Side-chain replacements in a minibinder against a PEP-CTERM protein

The target was a PEP-CTERM sorting domain-containing protein from Verrucomicrobiota.

Target sequence: MKELICAIAVVATITSALAQGDVVYDNSSDPVLGTFVPEDTSLEFGDQISLSGDASIVTEFRLEYFSSDAAGTGVIRFRANDGAVDLQGGFETGQLEPSTVLYESASFPLQADFNTLEITGLSVPVPSDMFTFTIEFSDVPNTQNVGLLLRNPPVVGSSFDDVWVRPDNGDWALRQIPLTTANLAAQVVAVPEPGTVALALIGIGSLFGFMRRRR

Starting minibinder sequence: MLDLDKPPTLPDVIDPDTGKRYRIRRYRYRQGDESFTAYAVIDKETGNIVAIFVFDEDGNPLYVIRFYNQ

Structure prediction before any mutation:
């Protein structure tokens, strides 16, 4: 009993101390192709991404944006693709709309020119190896352009090539970037779920306990 | 509007500040049951697309893709 309790505590401590994240999605390494600039700045938009590996707790997120001036704010969300089958932009694909909010950032002020937004210290479980990250801008003057940087291809993980968009009070739709293949510039870092490691060590400890009783 | 046997062409655009010349080409496409119009802005010297303006079928602007040529 005490050895099993100590093993569980050691696993939890080791997991916490050694749970440096892995890069599970990376579309930030190739040269910038350009920017995607929505006309409606109240639009929520983003990319559906597939993570590599088995890590499922997001700990860091990076996003690259451009703004022509230093006004307005942004909010980042992670959404599960657990919505209705999308009937706009490609019902032949059978894609499920982004829906359940897994994470929503604090509102952050936009800065002029090219910027990398870094969000660290997260502990966001994602229910599958796939989710959609989005941004929504607010209070952007009509004279200001804001958008996300485009790069291609992801060097870790993959991205569905179309962009998810939702106008204010509207429905989700997929939109292609015509004449080229490009994806939003982002990076995701994740760690394994701690309970899985703890259960594996409980199993190992029980095996050692079983072997002692036999001999 | 005039020659129905040929695709329409758009006049070149000159940036008054730099003198650079751009060709505008129109593309129509569908995604799902929706229709879109894209205008590609092409640098005439390089042949590279420098921007794409996208509109819905009602003529409302949707978004712009701006390219950085290296």
């Amino acid at each position: 009993m005490k050895e099993l309790i100590c093993a569980i505590a050691v696993v939890a401590t080791i997991t916490s101390a050694l749970a440096q994240g892995d890069v599970v999605y990376d579309n930030s390494s190739d040269p910038v192709l350009g920017t995607f600039v929505p006309e409606d700045t109240s639009l929520e938009f983003g990319d559906q991404i597939s993570l590599s590996g088995d890590a499922s707790i997001v700990t860091e997120f990076r996003l690259e944006y451009f703004s022509s001036d230093a006004a307005g704010t942004g909010v980042i969300r992670f959404r599960a693709n657990d919505g209705a089958v999308d009937l706009q932009g490609g019902f032949e694909t059978g894609q499920l709309e982004p829906s359940t909010v897994l994470y929503e950032s604090a509102s952050f002020p936009l800065q002029a020119d090219f910027n990398t937004l870094e969000i660290t210290g997260l502990s966001v479980p994602v229910p599958s190896d796939m989710f959609t990250f989005t941004i929504e801008f607010s209070d952007v003057p009509n004279t200001q352009n804001v958008g996300l940087l485009l790069r291609n291809p992801p060097v870790v993980g993959s991205s569905f090539d179309d962009v998810w968009v939702r106008p204010d009070n509207g429905d989700w739709a997929l939109r292609q970037i015509p004449l080229t293949t490009a994806n939003l510039a982002a990076q995701v870092v994740a760690v394994p779920e701690p309970g899985t490691v703890a259960l594996a060590l409980i199993g190992i400890g029980s095996l050692f306990g079983f072997m002692r009783r036999r001999r | 509007m005039l020659d129905l046997d040929k695709p329409p062409t758009l006049p070149d655009v000159i940036d008054p500040d730099t003198g650079k010349r751009y060709r505008i080409r129109r593309y129509r496409y569908r995604q799902g049951d929706e229709s879109f119009t894209a205008y590609a802005v092409i640098d005439k010297e390089t042949g590279n697309i420098v921007a794409i303006f996208v509109f819905d079928e009602d003529g409302n602007p949707l978004y712009v893709i701006r390219f950085y040529n290296q």

All structures, and every judgment of whether a change strengthened, weakened or preserved binding, were computed rather than measured.

Trial 1 changed binder Ile49 to Ser, Arg66 to Val and Tyr68 to Trp. Ile49, in a loop, had touched target Leu179. On strand 5, Arg66 and Tyr68 had made backbone hydrogen bonds to target Thr35 and Leu33, with the tyrosine also lying against target Val32, Gly34, Thr35 and Phe114. With these replacements, the modelled complex seemed more loosely bound, and the start remained the parent sequence. The backbone bonds survived, but Ser49 lost target Leu179, and Trp68 kept a hydrogen bond to target Thr35 without nestling against it. No single cause could be separated out.

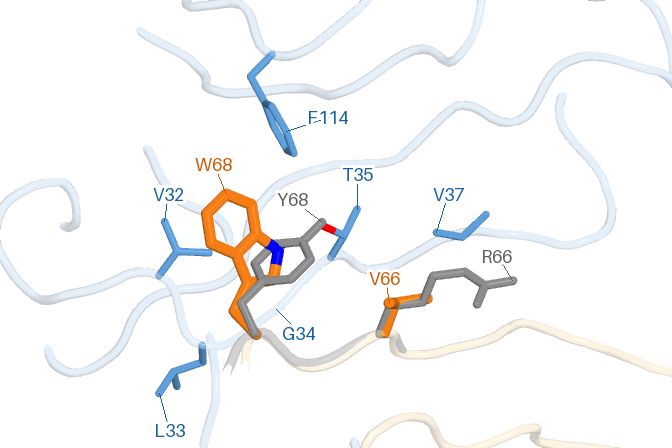
Tyr68 to Trp and Arg66 to Val, with old side chains gray, new ones orange, and target residues, including Thr35 and Phe114, blue. Throughout, dashed lines are the polar contacts of just the one model drawn; the discussion ignores those that don't recur across predictions.

Trial 2 changed binder Ser35 to Arg, Tyr63 to Phe and Arg66 to Tyr. Ser35 had no lasting contact, and Arg66 only its backbone bond. Tyr63, on strand 5, had touched target Phe36 and Arg175 and hydrogen-bonded to the target Gln176 backbone. The predicted effect on binding was favorable, and all three entered the parent sequence. Phe63 gave up the hydrogen bond and added target Pro178, Tyr66 reached target Val37, and Arg35 stayed out of contact. The added nonpolar packing probably outweighed the lost bond.

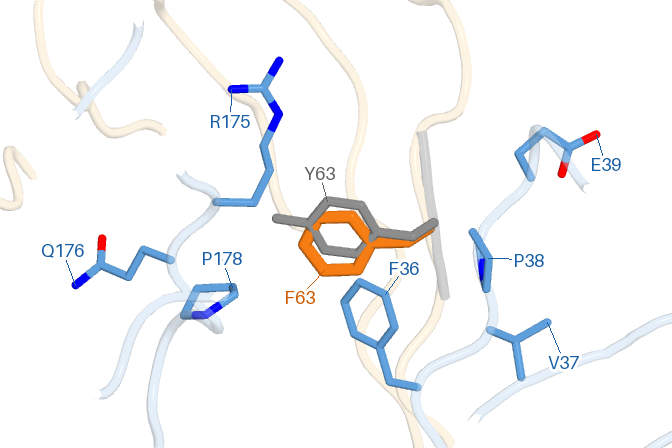
Tyr63 to Phe, near target Phe36, Arg175, Gln176 and Pro178.

Trial 3 changed binder Tyr27 to His, Val54 to Tyr, Leu62 to Val and Tyr66 to Phe. The old residues had contacted target Leu179, Pro178, the Glu39 backbone and Val37, respectively. Set against the parent sequence, the variant was a weaker predicted binder and was dropped. Those contacts persisted, and Tyr54 added target Ile177 and a hydrogen bond to the target Pro178 backbone. However, binder Ala38 and Ile49 came away from the target, and binder Gln31 lost its hydrogen bond to target Asp162. The bulkier Tyr54 may have displaced its neighbors.

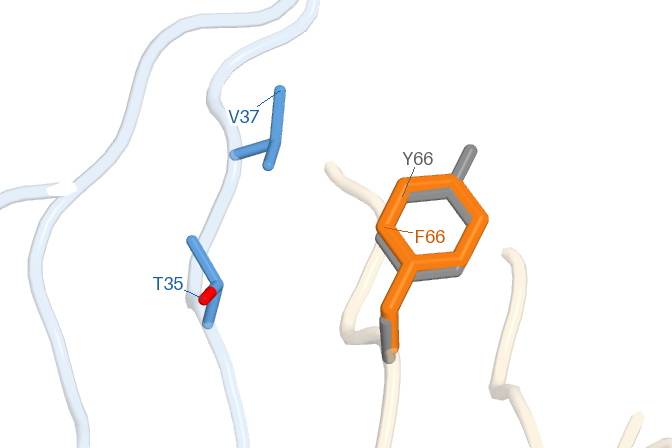
Tyr66 to Phe, beside target Thr35 and Val37.

Trial 4 changed binder Lys44 to Leu and Asn60 to Arg in loops, and Phe53 to Glu on strand 4. None had consistently touched the target. Once these were in the sequence, computed affinity was about the same, and the parent sequence was kept. Leu44 and Arg60 found no partner. Glu53 sat near the like-charged target Glu39, with no evident net cost.

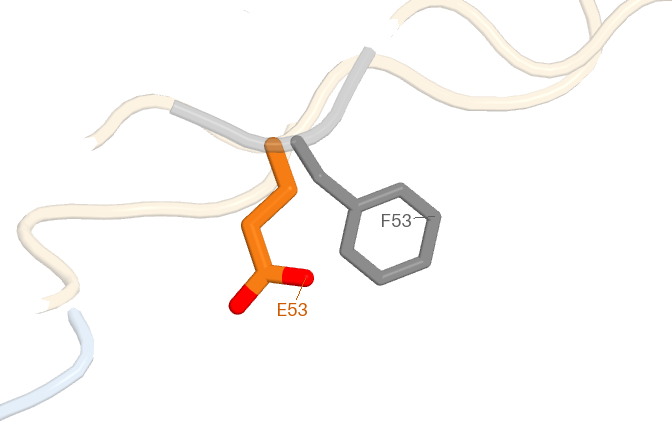
Phe53 to Glu, with no target residue near enough to draw.

Trial 5 changed binder Ala40 to Phe, Val54 to Trp and Val64 to Phe. Ala40 had grazed target Leu179, Val54 had rested on target Pro178, and Val64 had paired with the target Val37 backbone. With the three aromatics, the modelled complex seemed far more loosely bound, and they were discarded. Each ring found hydrophobic contact, but binder Trp54 and Ile52 no longer met target Pro178, and binder Gln31 lost target Asp162. The added bulk probably disrupted an already close fit.

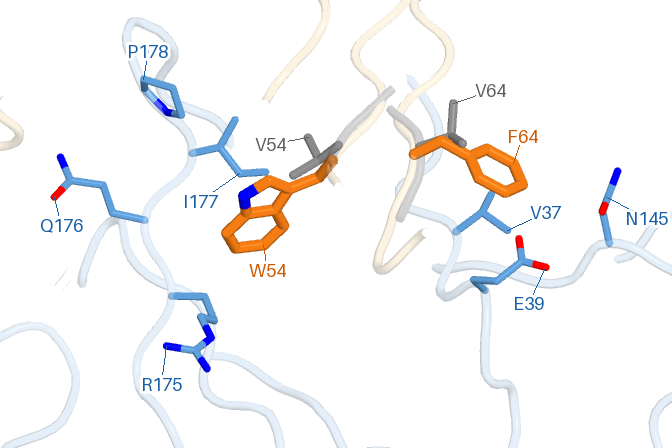
Val64 to Phe and Val54 to Trp, near target Val37, Ile177 and Pro178.

Trial 6 changed binder Ala38 to Phe, Leu62 to Val and Phe63 to Met. Ala38, on strand 3, and Phe63 had both touched target Pro178, while Leu62 had paired with the target Glu39 backbone. The computed call on binding was strongly unfavorable, and the parent sequence stood. The binder could not be placed reliably, so no contacts explained the result. Crowding by a ring in place of alanine's methyl group was one possibility.

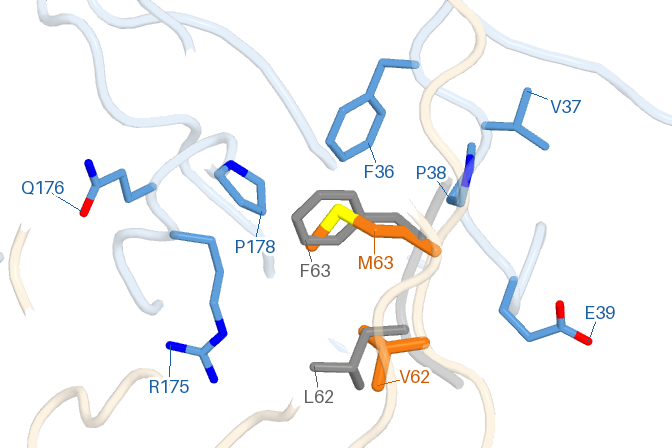
Phe63 to Met and Leu62 to Val, with target Phe36, Glu39, Arg175 and Pro178.

Trial 7 changed binder Tyr27 to Asn, Ile49 to Leu and Phe63 to Leu. The first two had leaned on target Leu179, and Phe63 on target Phe36, Arg175 and Pro178. Against the parent sequence, this was a far weaker predicted binder and was set aside. Asn27 and Leu49 only brushed the target, Leu63 touched target Phe36 and Ile177, and binder Ile52 and Val54 lost target Pro178. Removing two rings may have loosened the packing around that proline.

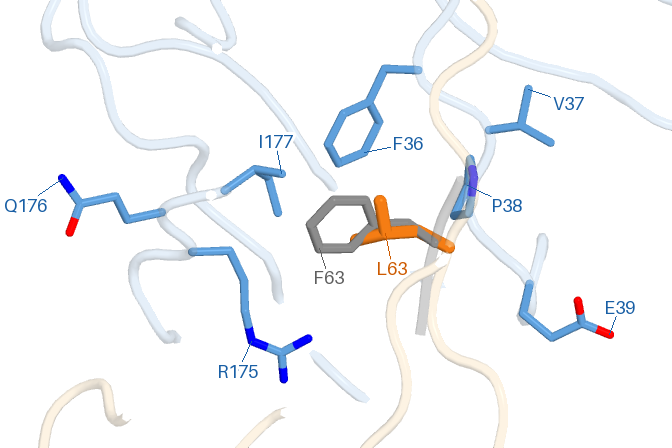
Phe63 to Leu, near target Phe36, Arg175 and Ile177.

Trial 8 changed binder Glu34 to Asp, Ala38 to Gln and Tyr66 to Ser. Glu34, on strand 3, had formed a salt bridge with target Arg175, and the other two had touched target Pro178 and Val37, respectively. Once these were in place, predicted affinity was much lower, and none was kept. Asp34 and Gln38 retained their partners, but Ser66 lost target Val37 and binder Phe63 lost target Arg175. Poorer packing was the likely cost.

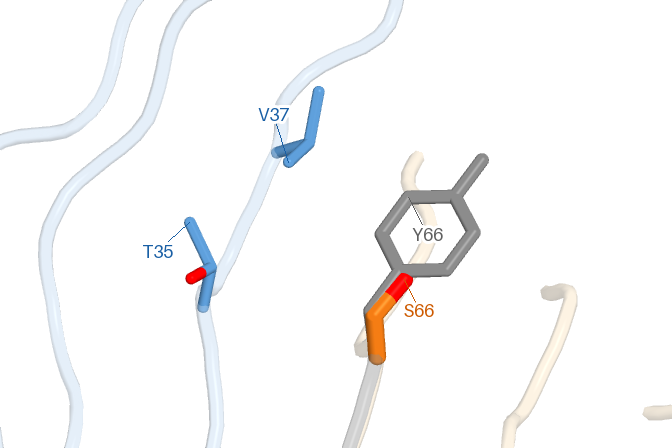
Tyr66 to Ser, beside target Thr35 and Val37.

Trial 9 changed binder Gln31 to Lys, Gly32 to Ala and Phe63 to Asp. Gln31, on strand 2, had hydrogen-bonded to target Asp162 and the Gln176 backbone, Gly32 had skimmed target Glu92, and Phe63 had lain against target Phe36, Arg175 and Pro178. With these replacements, the modelled complex seemed far more loosely bound, and the parent sequence stayed. The binder docked differently, with Lys31 at target Glu104 and Asp63 at target Tyr103, Ile119 and Leu122. Charges at these two positions probably suited the original site poorly.

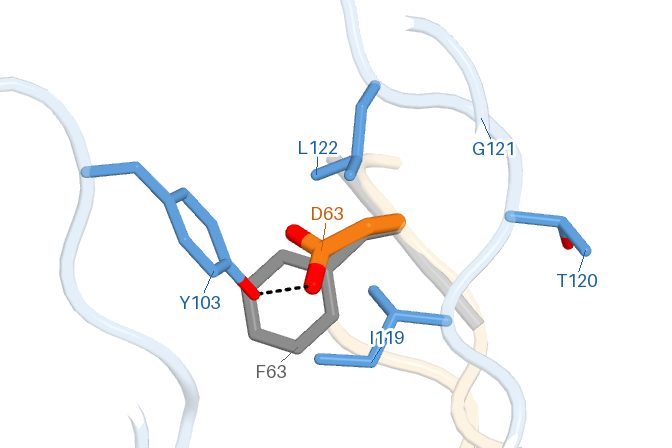
Phe63 to Asp, with the old binder overlaid on the new pose, near target Tyr103, Ile119 and Leu122.

Trial 10 changed binder Glu34 to Tyr, Ile52 to Asp and Pro61 to Glu. Glu34 had paired with target Arg175, Ile52 on strand 4 had covered target Pro178 and Leu179, and the loop residue Pro61 had touched target Glu39. The predicted effect on binding was strongly unfavorable, and the set was dropped. Tyr34 traded the salt bridge for contact with target Gln88 and Gly89, Asp52 kept only target Leu179, and Glu61 sat against target Glu39. The lost ion pair, an acid on a nonpolar patch and charge repulsion could all have contributed.

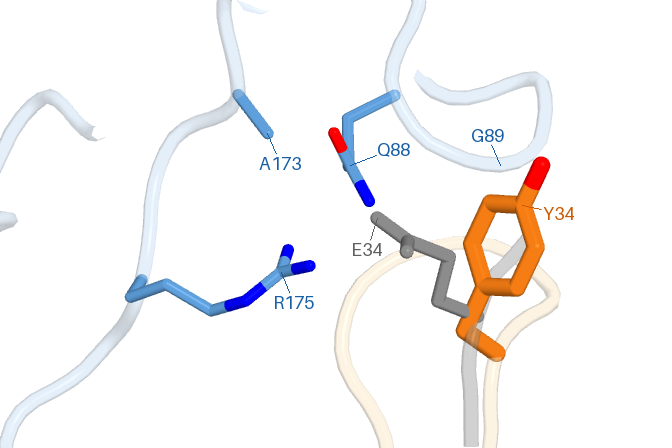
Glu34 to Tyr, near target Gln88, Gly89 and Arg175.

Trial 11 changed binder Arg35 to Ser, Thr37 to Ser, Phe63 to Tyr and Tyr66 to Arg. The first two had no stable contacts, while the rings' partners had included target Pro178 and Val37, respectively. Set against the parent sequence, the variant was a weaker predicted binder and was not retained. Tyr63 regained its bond to target Gln176 but lost target Pro178, and Arg66 lost target Val37. This was essentially trial 2 reversed, and again suggested that the packing was worth more than the hydrogen bond.

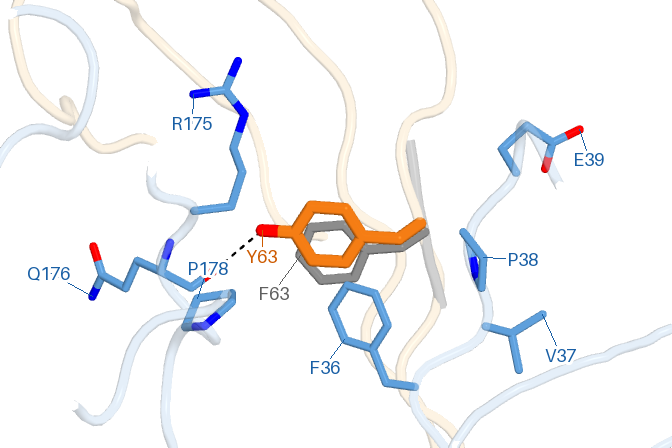
Phe63 to Tyr, near target Phe36, Arg175, Gln176 and Pro178.

Trial 12 changed binder Glu34 to Asn, Ala38 to Leu, Leu62 to Met and Tyr66 to Leu. Their respective partners had included target Arg175, Pro178, Glu39 and Val37. Once the four were in the sequence, expected affinity was far lower, and they were discarded. Asn34 could not form the salt bridge, and Met62 and Leu66 made only backbone bonds. Leu38 reached target Pro178 and Leu179, but binder Ile52 and Val54 left that proline, perhaps pushed off by the larger side chain.

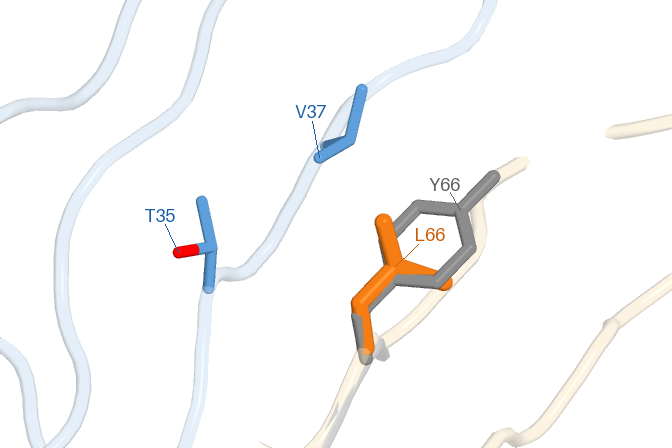
Tyr66 to Leu, beside target Thr35 and Val37.

Trial 13 changed binder Asp3 to Lys, Leu10 to Gly, Ile49 to Gln and Asn60 to Arg, all in loops. Only Ile49 had held a contact, with target Leu179. With these replacements, the modelled complex seemed more tightly bound, and all four joined the parent sequence. Lys3 hydrogen-bonded to target Asn145 and the target Asn142 backbone, binder Met1 settled on target Phe66 and Asn145, and binder Tyr27 added target Pro178. Gln49 only grazed target Leu179, suggesting that this contact was dispensable. The newly engaged N-terminus plausibly explained the gain, although Lys3 was not tested alone.

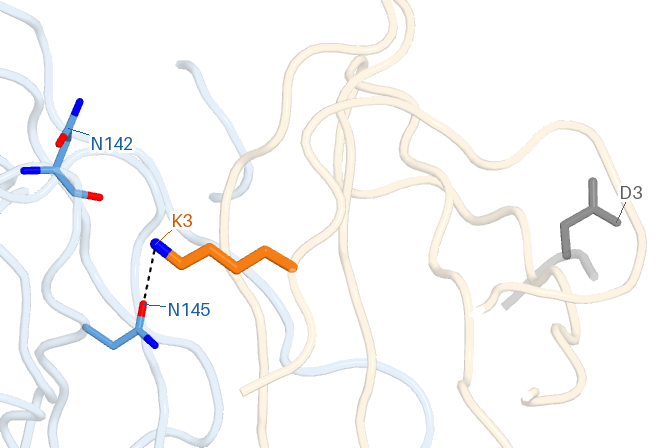
Asp3 to Lys, with the old binder overlaid on the new pose, near target Asn142 and Asn145.

Trial 14 changed binder Glu34 to Ser, Ala38 to Leu, Pro61 to Arg and Tyr68 to Asn. The first three had contacted target Arg175, Pro178 and Glu39, and Tyr68 had engaged target Val32 through Thr35 and Phe114. The computed call on binding was unfavorable, and the parent sequence stood. Arg61 formed a salt bridge with target Asp40, but the one with target Arg175 disappeared, Asn68 scarcely reached the target, and binder Tyr27 lost its packing. The new ion pair apparently could not cover those losses.

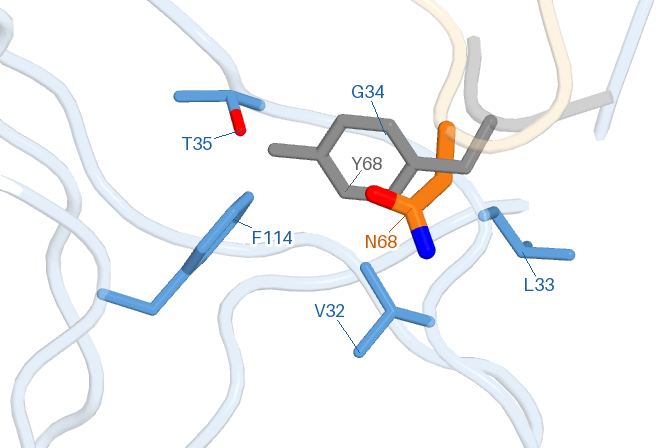
Tyr68 to Asn, near target Val32, Leu33, Gly34, Thr35 and Phe114.

Trial 15 changed binder Lys3 to Glu, Val54 to Ala, Val64 to Ile and Ile65 to Val. Lys3 had bonded to target Asn142 and Asn145, the valines had touched target Pro178 and Val37, and Ile65 had met target Leu150 and Ile177. Against the parent sequence, the variant was a far weaker predicted binder and was dropped. Glu3 kept only target Asn145, Ala54 lost contact, Ile64 kept just its backbone bond, and Val65 made only glancing contacts. Shortening residues 54 and 65 probably left gaps in the hydrophobic interface.

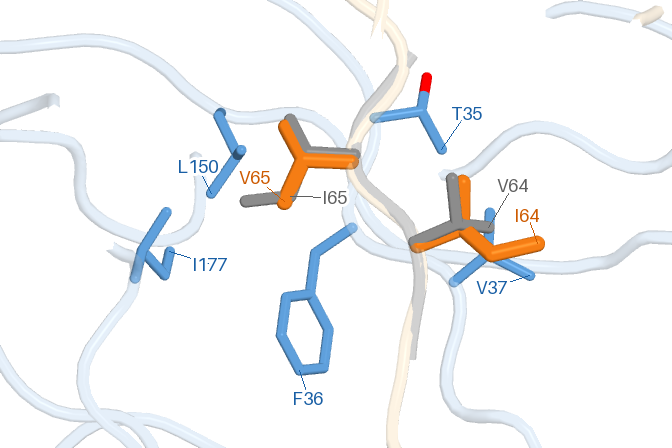
Val64 to Ile and Ile65 to Val, near target Val37, Leu150 and Ile177.

Trial 16 changed binder Tyr29 to Gly, Arg30 to Asp, Glu34 to Lys and Leu62 to Phe. On strand 2, Tyr29 had covered target Gln176 and Pro178, and Arg30 had brushed target Glu92. Glu34 had paired with target Arg175, and Leu62 with the target Glu39 backbone. Once these were in place, predicted affinity was much lower, and none was kept. Phe62 gained target Leu43, Val165 and Arg175, but Gly29 and Asp30 had no partners, the salt bridge vanished, and binder Gln31 lost target Asp162. The missing tyrosine ring and the charge reversal near target Arg175 were likely causes.

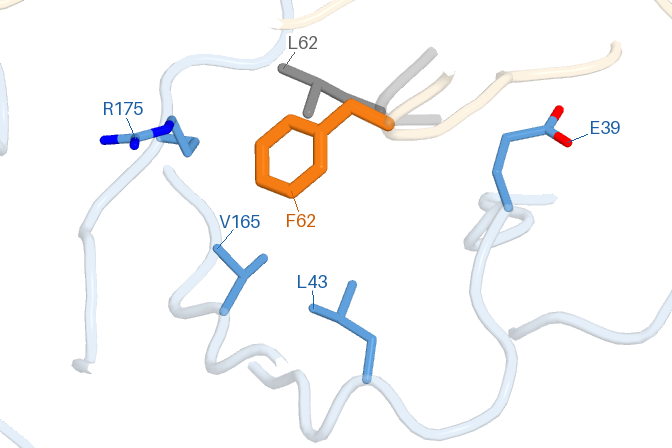
Leu62 to Phe, near target Glu39, Leu43, Val165 and Arg175.

Trial 17 changed binder Lys3 to Gly, Pro7 to Glu, Val13 to Ile and Glu34 to Arg. Lys3 had held target Asn142 and Asn145, Glu34 had held target Arg175, and the others had no regular contact. With these replacements, the modelled complex seemed more loosely bound, and the parent sequence remained. None of the new residues engaged the target steadily, and binder Met1 came away too. Losing both the N-terminal attachment and the salt bridge probably accounted for the decline.

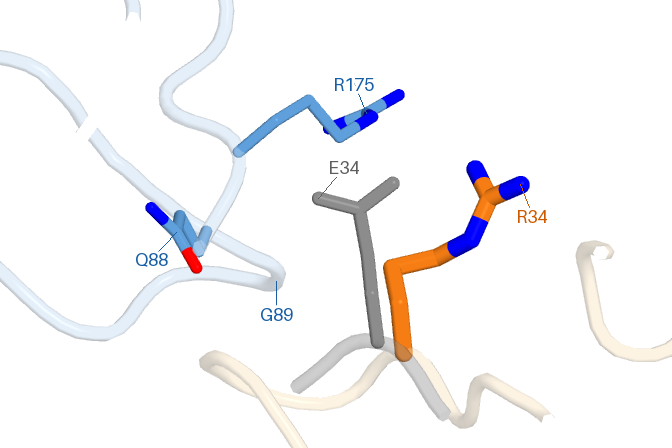
Glu34 to Arg, near target Gln88, Gly89 and Arg175.

The best design came from trial 13 and was predicted to bind far better than the start, with a confidently modelled interface. It carried Asp3 to Lys, Leu10 to Gly, Ser35 to Arg, Ile49 to Gln, Asn60 to Arg, Tyr63 to Phe and Arg66 to Tyr.

Final sequence: MLKLDKPPTGPDVIDPDTGKRYRIRRYRYRQGDERFTAYAVIDKETGNQVAIFVFDEDGRPLFVIYFYNQ

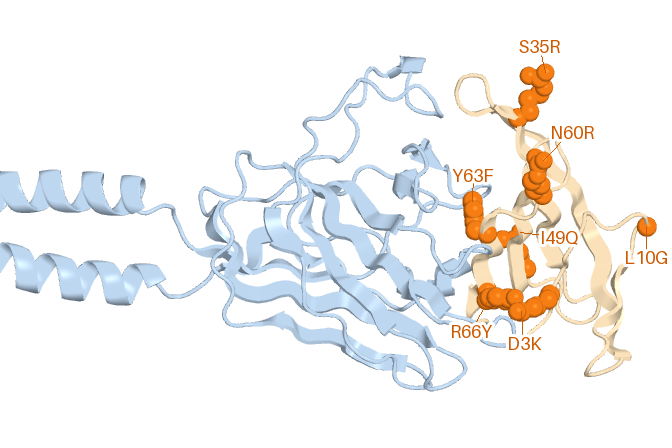
The final complex, with the target pale blue, the binder pale orange, and side chains that differ from the start as orange spheres.

Because replacements always came in groups, preferences at single positions remained inferences. The predictions favored a binder strand pairing through the backbones of residues 62, 64, 66 and 68 with target Glu39, Val37, Thr35 and Leu33, and carrying Phe at 63, Ile at 65 and aromatic rings at 66 and 68. Around target Pro178 and Leu179, they favored a snug, largely nonpolar cradle of binder Tyr27, Tyr29, a small Ala38, Ile52 and Val54. The preferred polar anchors were an acid at binder position 34 for target Arg175, Gln31 for target Asp162 and Gln176, and Lys3 for target Asn142 and Asn145. The predictions went against designs that enlarged binder residues 38, 40 or 54, shortened 54 or 65, put acids at 52 or 63, or removed the negative charge at 34, even when the new side chains made contacts of their own.